Mutating a minibinder against a CopG family transcriptional regulator

The target is a CopG family transcriptional regulator from Myxococcota.

Target sequence: MAKFKIKPPKSLRGRLKDVAKQHDFGSESALVEHFVTRGLKVYGAPEDAPLGDQVEHVVEDQGYSSADELIEHLLLRGLRAYEEAEDDPAKLEERLRGLGYID

Starting binder sequence: MLSEKERKEAIEKLSEKDKEIFAEAEALIKKGDREGILKYIKATQSKMSKEARMIVRDYLDKNFYNQ

A model of the two together, with the target as the first chain:
Amino acid sequence: MAKFKIKPPKSLRGRLKDVAKQHDFGSESALVEHFVTRGLKVYGAPEDAPLGDQVEHVVEDQGYSSADELIEHLLLRGLRAYEEAEDDPAKLEERLRGLGYID
Amino acid sequence: MLSEKERKEAIEKLSEKDKEIFAEAEALIKKGDREGILKYIKATQSKMSKEARMIVRDYLDKNFYNQ
Repeated sequence: MAKFKIKPPKSLRGRLKDVAKQHDFGSESALVEHFVTRGLKVYGAPEDAPLGDQVEHVVEDQGYSSADELIEHLLLRGLRAYEEAEDDPAKLEERLRGLGYID
Repeated sequence: MLSEKERKEAIEKLSEKDKEIFAEAEALIKKGDREGILKYIKATQSKMSKEARMIVRDYLDKNFYNQ
């Protein structure tokens, strides 16, 4: 039914797998969906719209060059938050809250 | 997110064209001019290198979306 699929850049796959394993996301795909959907929410995407429509809305609204560029940025932002926490749970929580990944 | 030091170091590596675009973007962001910065980004996005676009986006995130 859903035709839109998130295609993570090849260069990020290793980092996505590592973070997903280290933080119990169940899979690389689950982590990718988490980073993208939460990032779209931060940019004000209509949450009840199909994912592809949300992406297209943010691309246009925020002036990204393409859906691929937006996806890459959202993934990098999430990865850096987890990777830069340096195994400090309080630091991780602060970063995740500031980026909109947790309430 | 880039620290202030990391951002300055990344900016130093940009072309002179990208540095000029970033300087104007930074000024708009510091003023809190949300409409102005989005209009400027839409006008200049295709002219910036990928690295410059990512630095601008990180700075925007820090100042408007992730306080």

All structures and binding effects described here come from computation, not experiment.

1. The first design puts glycine in place of the binder's Ser46 (helix 3) and tyrosine in place of Arg57 (helix 4). The starting binder has no reliable pose, so its contacts are unknown. Predicted affinity is far higher, and this becomes the current lead. Tyr57 lies against target Tyr64 and His73 and hydrogen-bonds to target Glu69 and the Ser65 backbone, while Gly46 makes no lasting contact. The tyrosine plausibly anchors the binder, though neither mutation is tested alone.

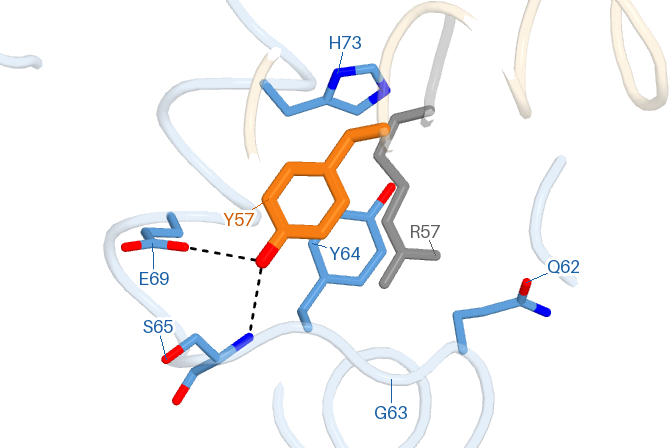
Tyrosine (orange) in place of Arg57 (gray), with target residues including Tyr64, Ser65, Glu69 and His73 in blue. In every panel, a dashed line is a polar contact in that particular model; some don't hold up in repeat predictions, and the text doesn't count them.

2. Proline goes in place of Met1, which grazes target Arg80, Glu84 and Leu99, and arginine in place of Ile41, which rests on target Gly63 from helix 3. The result is a large predicted loss. No dependable pose emerges, so contacts cannot tell us why.

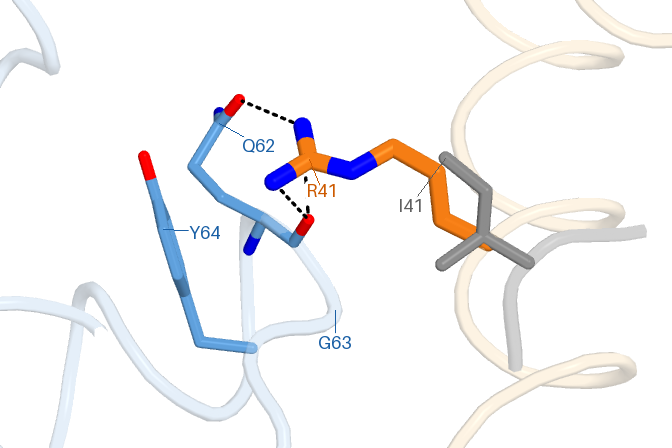
Arginine in place of Ile41, near target Gln62, Gly63 and Tyr64.

3. Proline in place of Met1 returns, now with phenylalanine in place of Leu60, a helix 4 residue without steady target contact. This is expected to be a stronger binder, and both mutations are kept. Pro1 meets target Leu99 and Phe60 meets target Gln62; the binder's Arg34 also gains a salt bridge to target Asp61. Added packing may explain the gain.

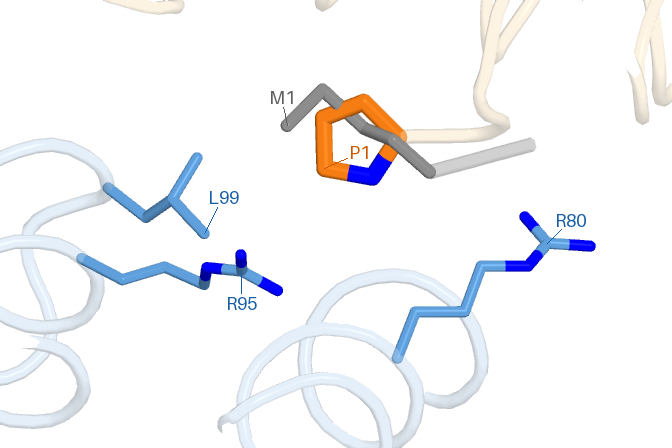
Proline in place of Met1, with target Arg80, Arg95 and Leu99.

4. Next come serine in place of Arg34 (helix 3), leucine in place of Asp58 and tyrosine in place of Asp61 (both helix 4). The old residues form salt bridges with target Asp61, Arg80 and Arg77, respectively. Predicted affinity is much lower, and the binder cannot be placed reliably. Removing so much charge pairing is the likely cause.

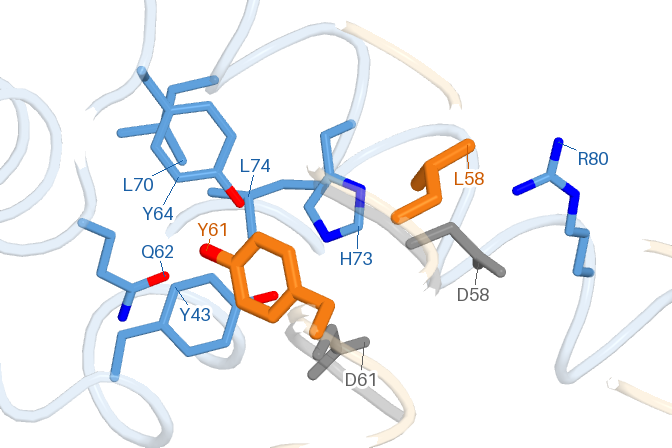
Tyrosine in place of Asp61 and leucine in place of Asp58, with target Tyr43, His73 and Arg80.

5. This design has arginine in place of Ile41, beside target Gly63, and leucine in place of Met54, which touches target Glu72 and His73 from helix 4. The pair is predicted to be very harmful. Without a trustworthy pose, the reason stays open.

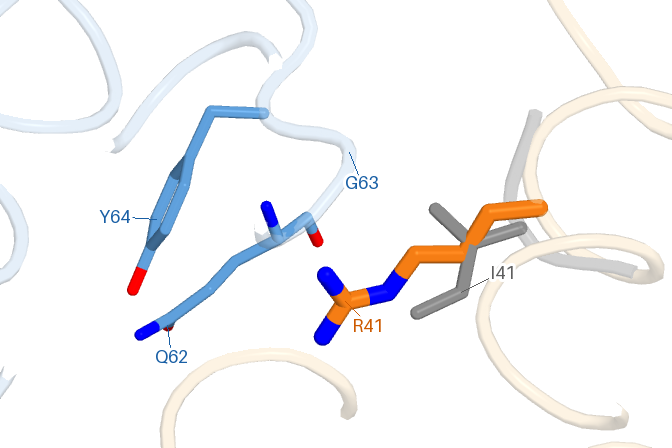
Arginine in place of Ile41, beside target Gln62, Gly63 and Tyr64.

6. Leucine in place of Met54 is now paired with serine in place of Ile37, a helix 3 residue with no persistent target contact. A large predicted loss follows, with no settled pose. It is tempting to blame Leu54, but it has not been tried alone.

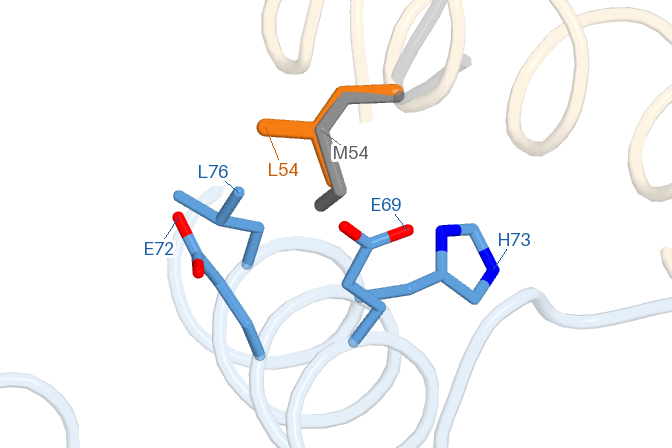
Leucine in place of Met54, with target Glu69, Glu72, His73 and Leu76.

7. Valine goes in place of both Ile41, on target Gly63, and the binder's Asp61, which hydrogen-bonds to target Tyr43 and pairs with target Arg77. The design is expected to be a far weaker binder. Its pose is uncertain, perhaps because valine offers neither aspartate's charge nor its hydrogen bonding.

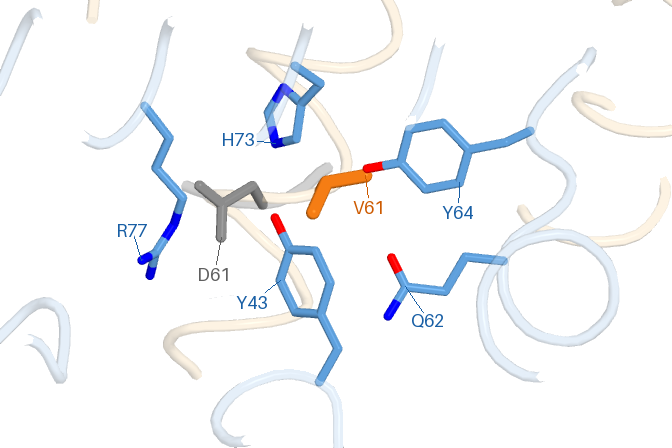
Valine in place of Asp61, with target Tyr43, His73 and Arg77.

8. Three earlier mutations are combined: serine in place of Ile37, arginine in place of Ile41 and leucine in place of Met54. Of the old residues, Ile41 touches target Gly63, and Met54 target Glu72 and His73. Predicted affinity is higher, making this the current lead. Arg41 keeps the Gly63 contact and hydrogen-bonds to the target's Gln62 backbone, Leu54 sits against target His73, and the binder's Asp61 adds hydrogen bonds to target Tyr64 and His73. These bonds may outweigh losses such as Arg34's salt bridge. They do not explain why the pairs in designs 5 and 6 fare so badly: the predicted effects are not additive.

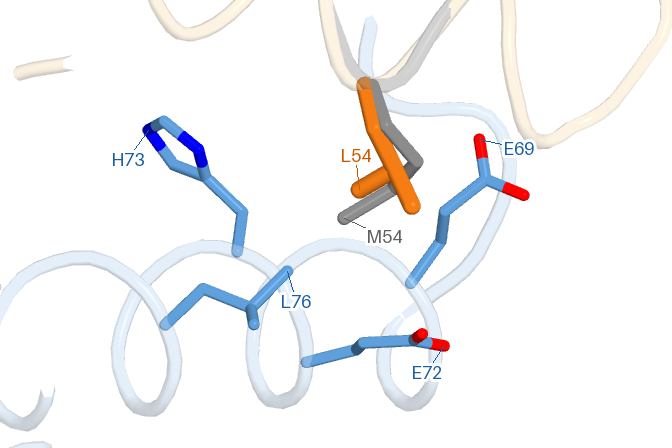
Leucine in place of Met54, near target Glu72, His73 and Leu76.

9. Methionine goes in place of Leu2, a loop residue against target Arg80, and alanine in place of Leu38, on helix 3 against target Gln62. The predicted loss is large. Neither new residue holds a target contact, suggesting that one or both leucines supply useful packing.

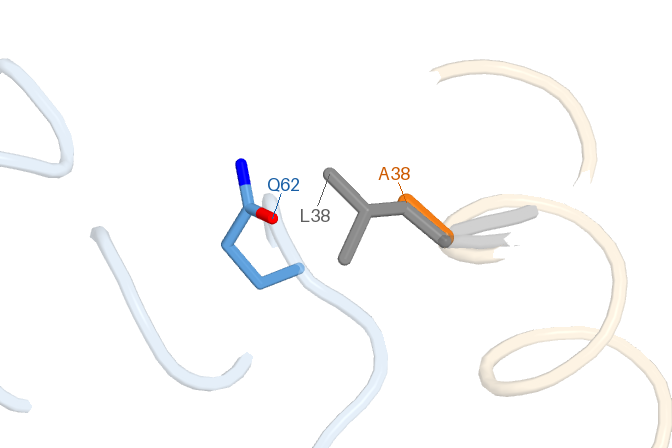
Alanine in place of Leu38, with target Gln62.

10. Serine in place of Pro1, which skims target Arg80 and Glu84, accompanies phenylalanine in place of Tyr57, which hydrogen-bonds to target Ser65 and Glu69. Predicted affinity is far lower. Ser1 remains peripheral. Phe57 still touches target Tyr64, Glu69 and His73 but loses the hydrogen bonds, which points to the missing hydroxyl.

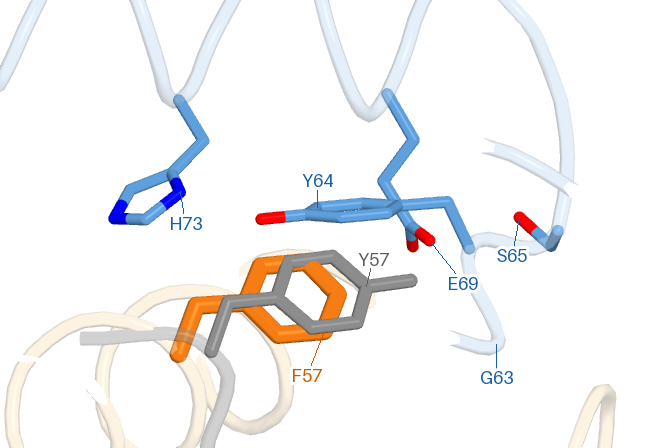
Phenylalanine in place of Tyr57, with target Tyr64, Ser65, Glu69 and His73.

11. Helix 3 receives arginine in place of Lys42, which touches target Gly63, and methionine in place of Gln45, which hydrogen-bonds to the target backbone at Gly63 and Tyr64. Together they are predicted to be very harmful. No clear pose remains, possibly because methionine cannot replace the amide's hydrogen bonds.

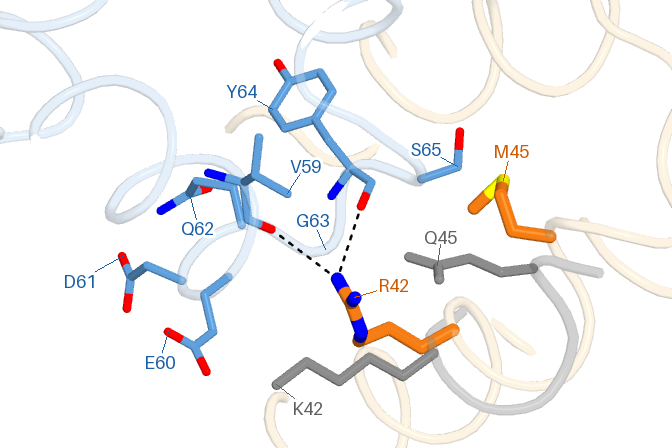
Arginine in place of Lys42 and methionine in place of Gln45, along target Val59 to Ser65.

12. Phenylalanine in place of Tyr57 is joined by asparagine in place of the terminal Gln67, which contacts target Val42 and Arg77. A much weaker binder is expected. Asn67 shifts to target Leu99, and Phe57 again packs without hydrogen bonding. The repeat with a different partner strengthens the case for the hydroxyl.

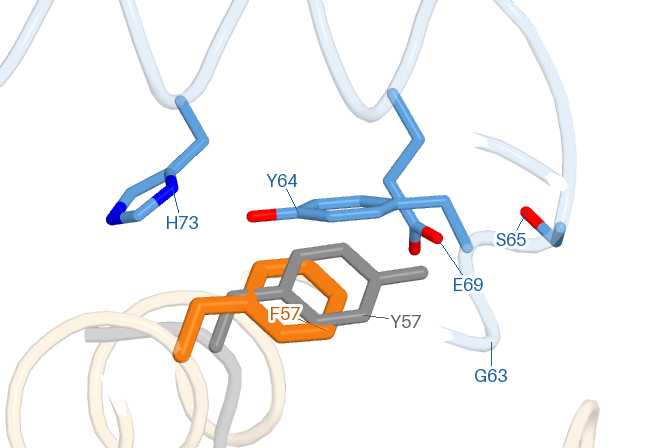
Phenylalanine in place of Tyr57, near target Tyr64, Ser65, Glu69 and His73.

13. Histidine goes in place of both Leu2, on target Arg80, and Arg34, now only brushing target Gln62. Glutamine goes in place of Lys50, whose salt bridge links helix 4 to target Glu72. Predicted affinity falls sharply. None of the new residues makes firm contact, and losing a positive charge beside target Glu69 and Glu72 probably contributes.

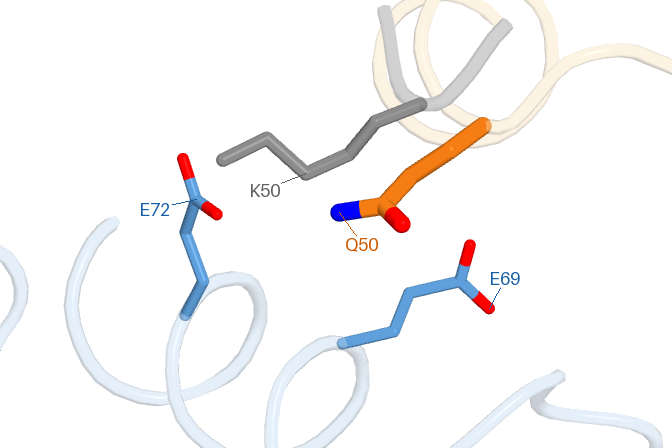
Glutamine in place of Lys50, with target Glu69 and Glu72.

14. This design has alanine in place of Leu38, on target Gln62, and methionine in place of Tyr57, among target Tyr64, Ser65, Glu69 and His73. It brings a large predicted loss. Ala38 does reach Gln62 this time, while Met57 keeps only the packing with Tyr64 and His73. Nonpolar contact alone seems insufficient at position 57.

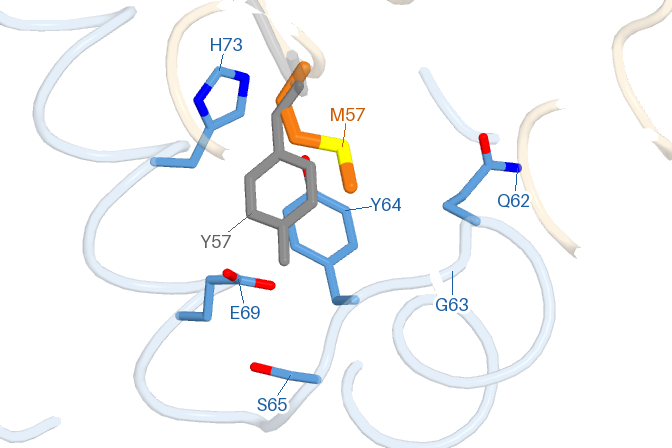
Methionine in place of Tyr57, with target Tyr64, Ser65, Glu69 and His73.

15. Asparagine goes in place of Arg41, bonded to the target's Gln62 backbone, and threonine in place of Arg53, which pairs with target Glu69 from helix 4. Predicted affinity is much lower, and the pose is unresolved. These shorter, neutral side chains probably cannot maintain the arginines' interactions.

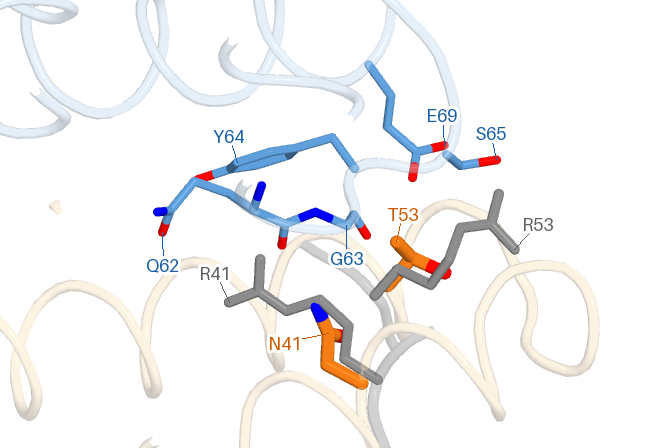
Asparagine in place of Arg41 and threonine in place of Arg53, with target Gln62, Ser65 and Glu69.

16. Isoleucine goes in place of both Lys42, on target Gly63, and Lys50, paired with target Glu72, with phenylalanine in place of Leu54, on target His73. This is expected to be a far weaker binder. It has no convincing pose; trading positive charge for nonpolar bulk plausibly suits this acidic surface poorly.

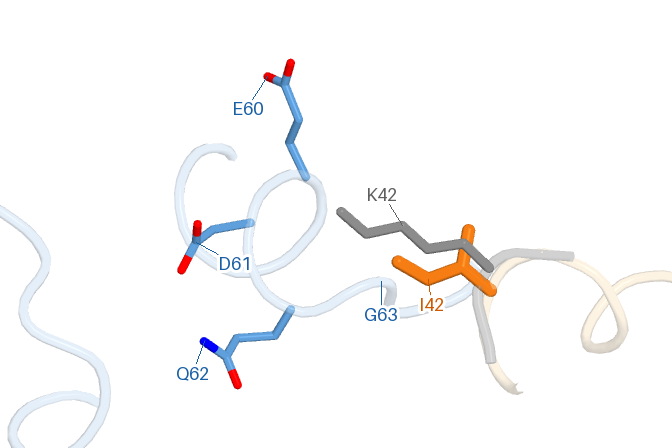
Isoleucine in place of Lys42, beside target Glu60 to Gly63.

17. Here we have arginine in place of Gln45, lysine in place of Leu54 and histidine in place of Tyr57. Between them, the old residues contact the target's Gly63 to Ser65 loop, Glu69 and His73. The set is predicted to be very harmful and yields no reliable pose. Histidine may fall short of tyrosine's hydrogen-bond partners, but its share cannot be separated.

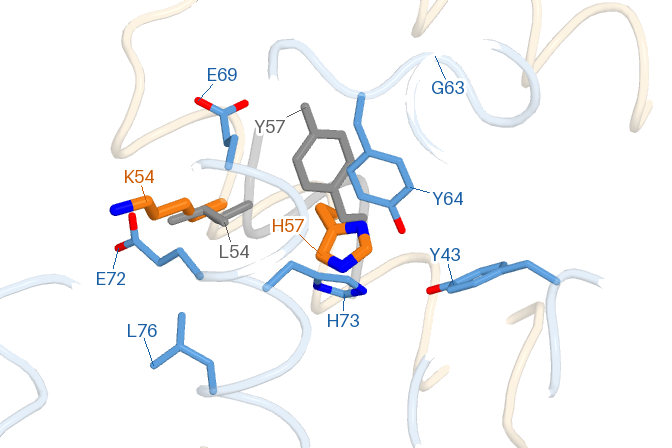
Histidine in place of Tyr57 and lysine in place of Leu54, with target Tyr64, Glu69, Glu72 and His73.

18. Tyrosine goes in place of Phe60, now only grazing target Gln62, and valine in place of Asn66, a loop residue brushing target Leu99. Predicted affinity is far lower. Tyr60 stays marginal and Val66 settles against Leu99, while the binder's Gln67 leaves target Val42 and Arg77. These modest shifts do not clearly explain so large a drop.

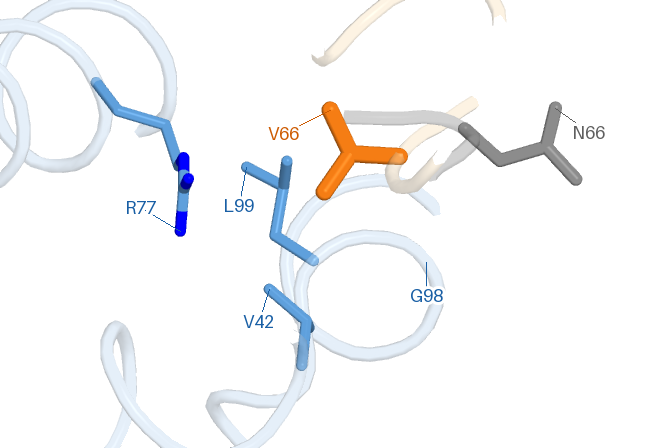
Valine in place of Asn66, with target Val42, Arg77 and Leu99.

19. Methionine goes in place of Leu2, on target Arg80, with isoleucine in place of Arg41 and arginine in place of Gln45, both bonded to the target backbone between Gln62 and Tyr64. The combination is predicted to be about neutral, and the current lead stays. Met2 holds the Arg80 contact, Ile41 loses its hydrogen bond, and Arg45 preserves those to target Gly63 and Tyr64. A regained bond from the binder's Lys42 to the target's Glu60 backbone may help offset the losses.

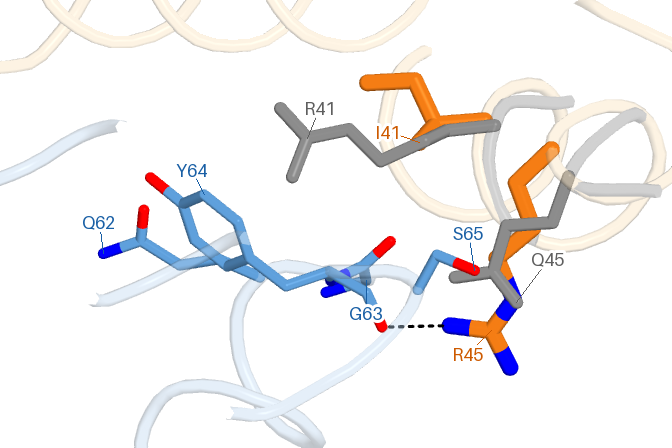
Arginine in place of Gln45 and isoleucine in place of Arg41, along target Gln62 to Ser65.

The best overall is design 8, expected to be a far stronger binder than the start, with a confidently modelled interface. It carries Pro1, Ser37, Arg41, Gly46, Leu54, Tyr57 and Phe60.

Final binder sequence: PLSEKERKEAIEKLSEKDKEIFAEAEALIKKGDREGSLKYRKATQGKMSKEARLIVYDYFDKNFYNQ

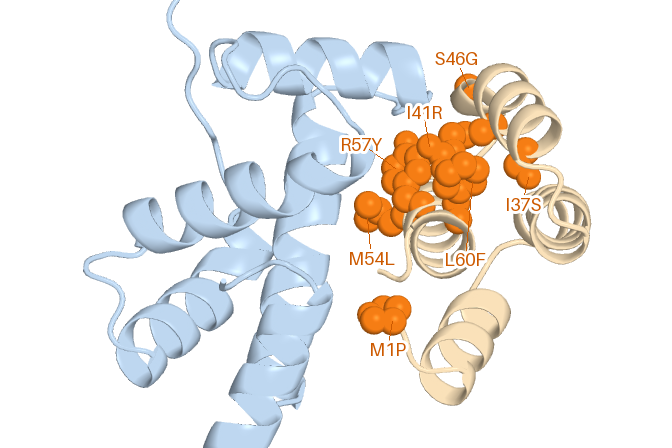
The final complex, with the target pale blue, the binder pale orange and side chains that differ from the start as orange spheres.

What does this target want? Since mutations always come in groups, individual roles are inferences. The predictions most consistently favor tyrosine at binder position 57, with its ring against target Tyr64 and His73 and its hydroxyl available to target Ser65 and Glu69. They also favor matched charges along helix 4: the binder's Lys50 and Arg53 face target Glu72 and Glu69, and its Asp58 and Asp61 face target Arg80 and Arg77.

On helix 3, the predictions favor long hydrogen-bond donors for the target backbone from Gln62 to Tyr64: glutamine or, in one combination, arginine at 45, and less strictly arginine at 41. The binder's Leu2, Leu38, Lys42, Leu54, Gln67 and the never-mutated Tyr65 supply further packing. The predictions argue against removing the hydroxyl at 57, neutralizing the helix 4 salt bridges or trimming Leu38, and against assuming that a mutation behaves alike in every combination.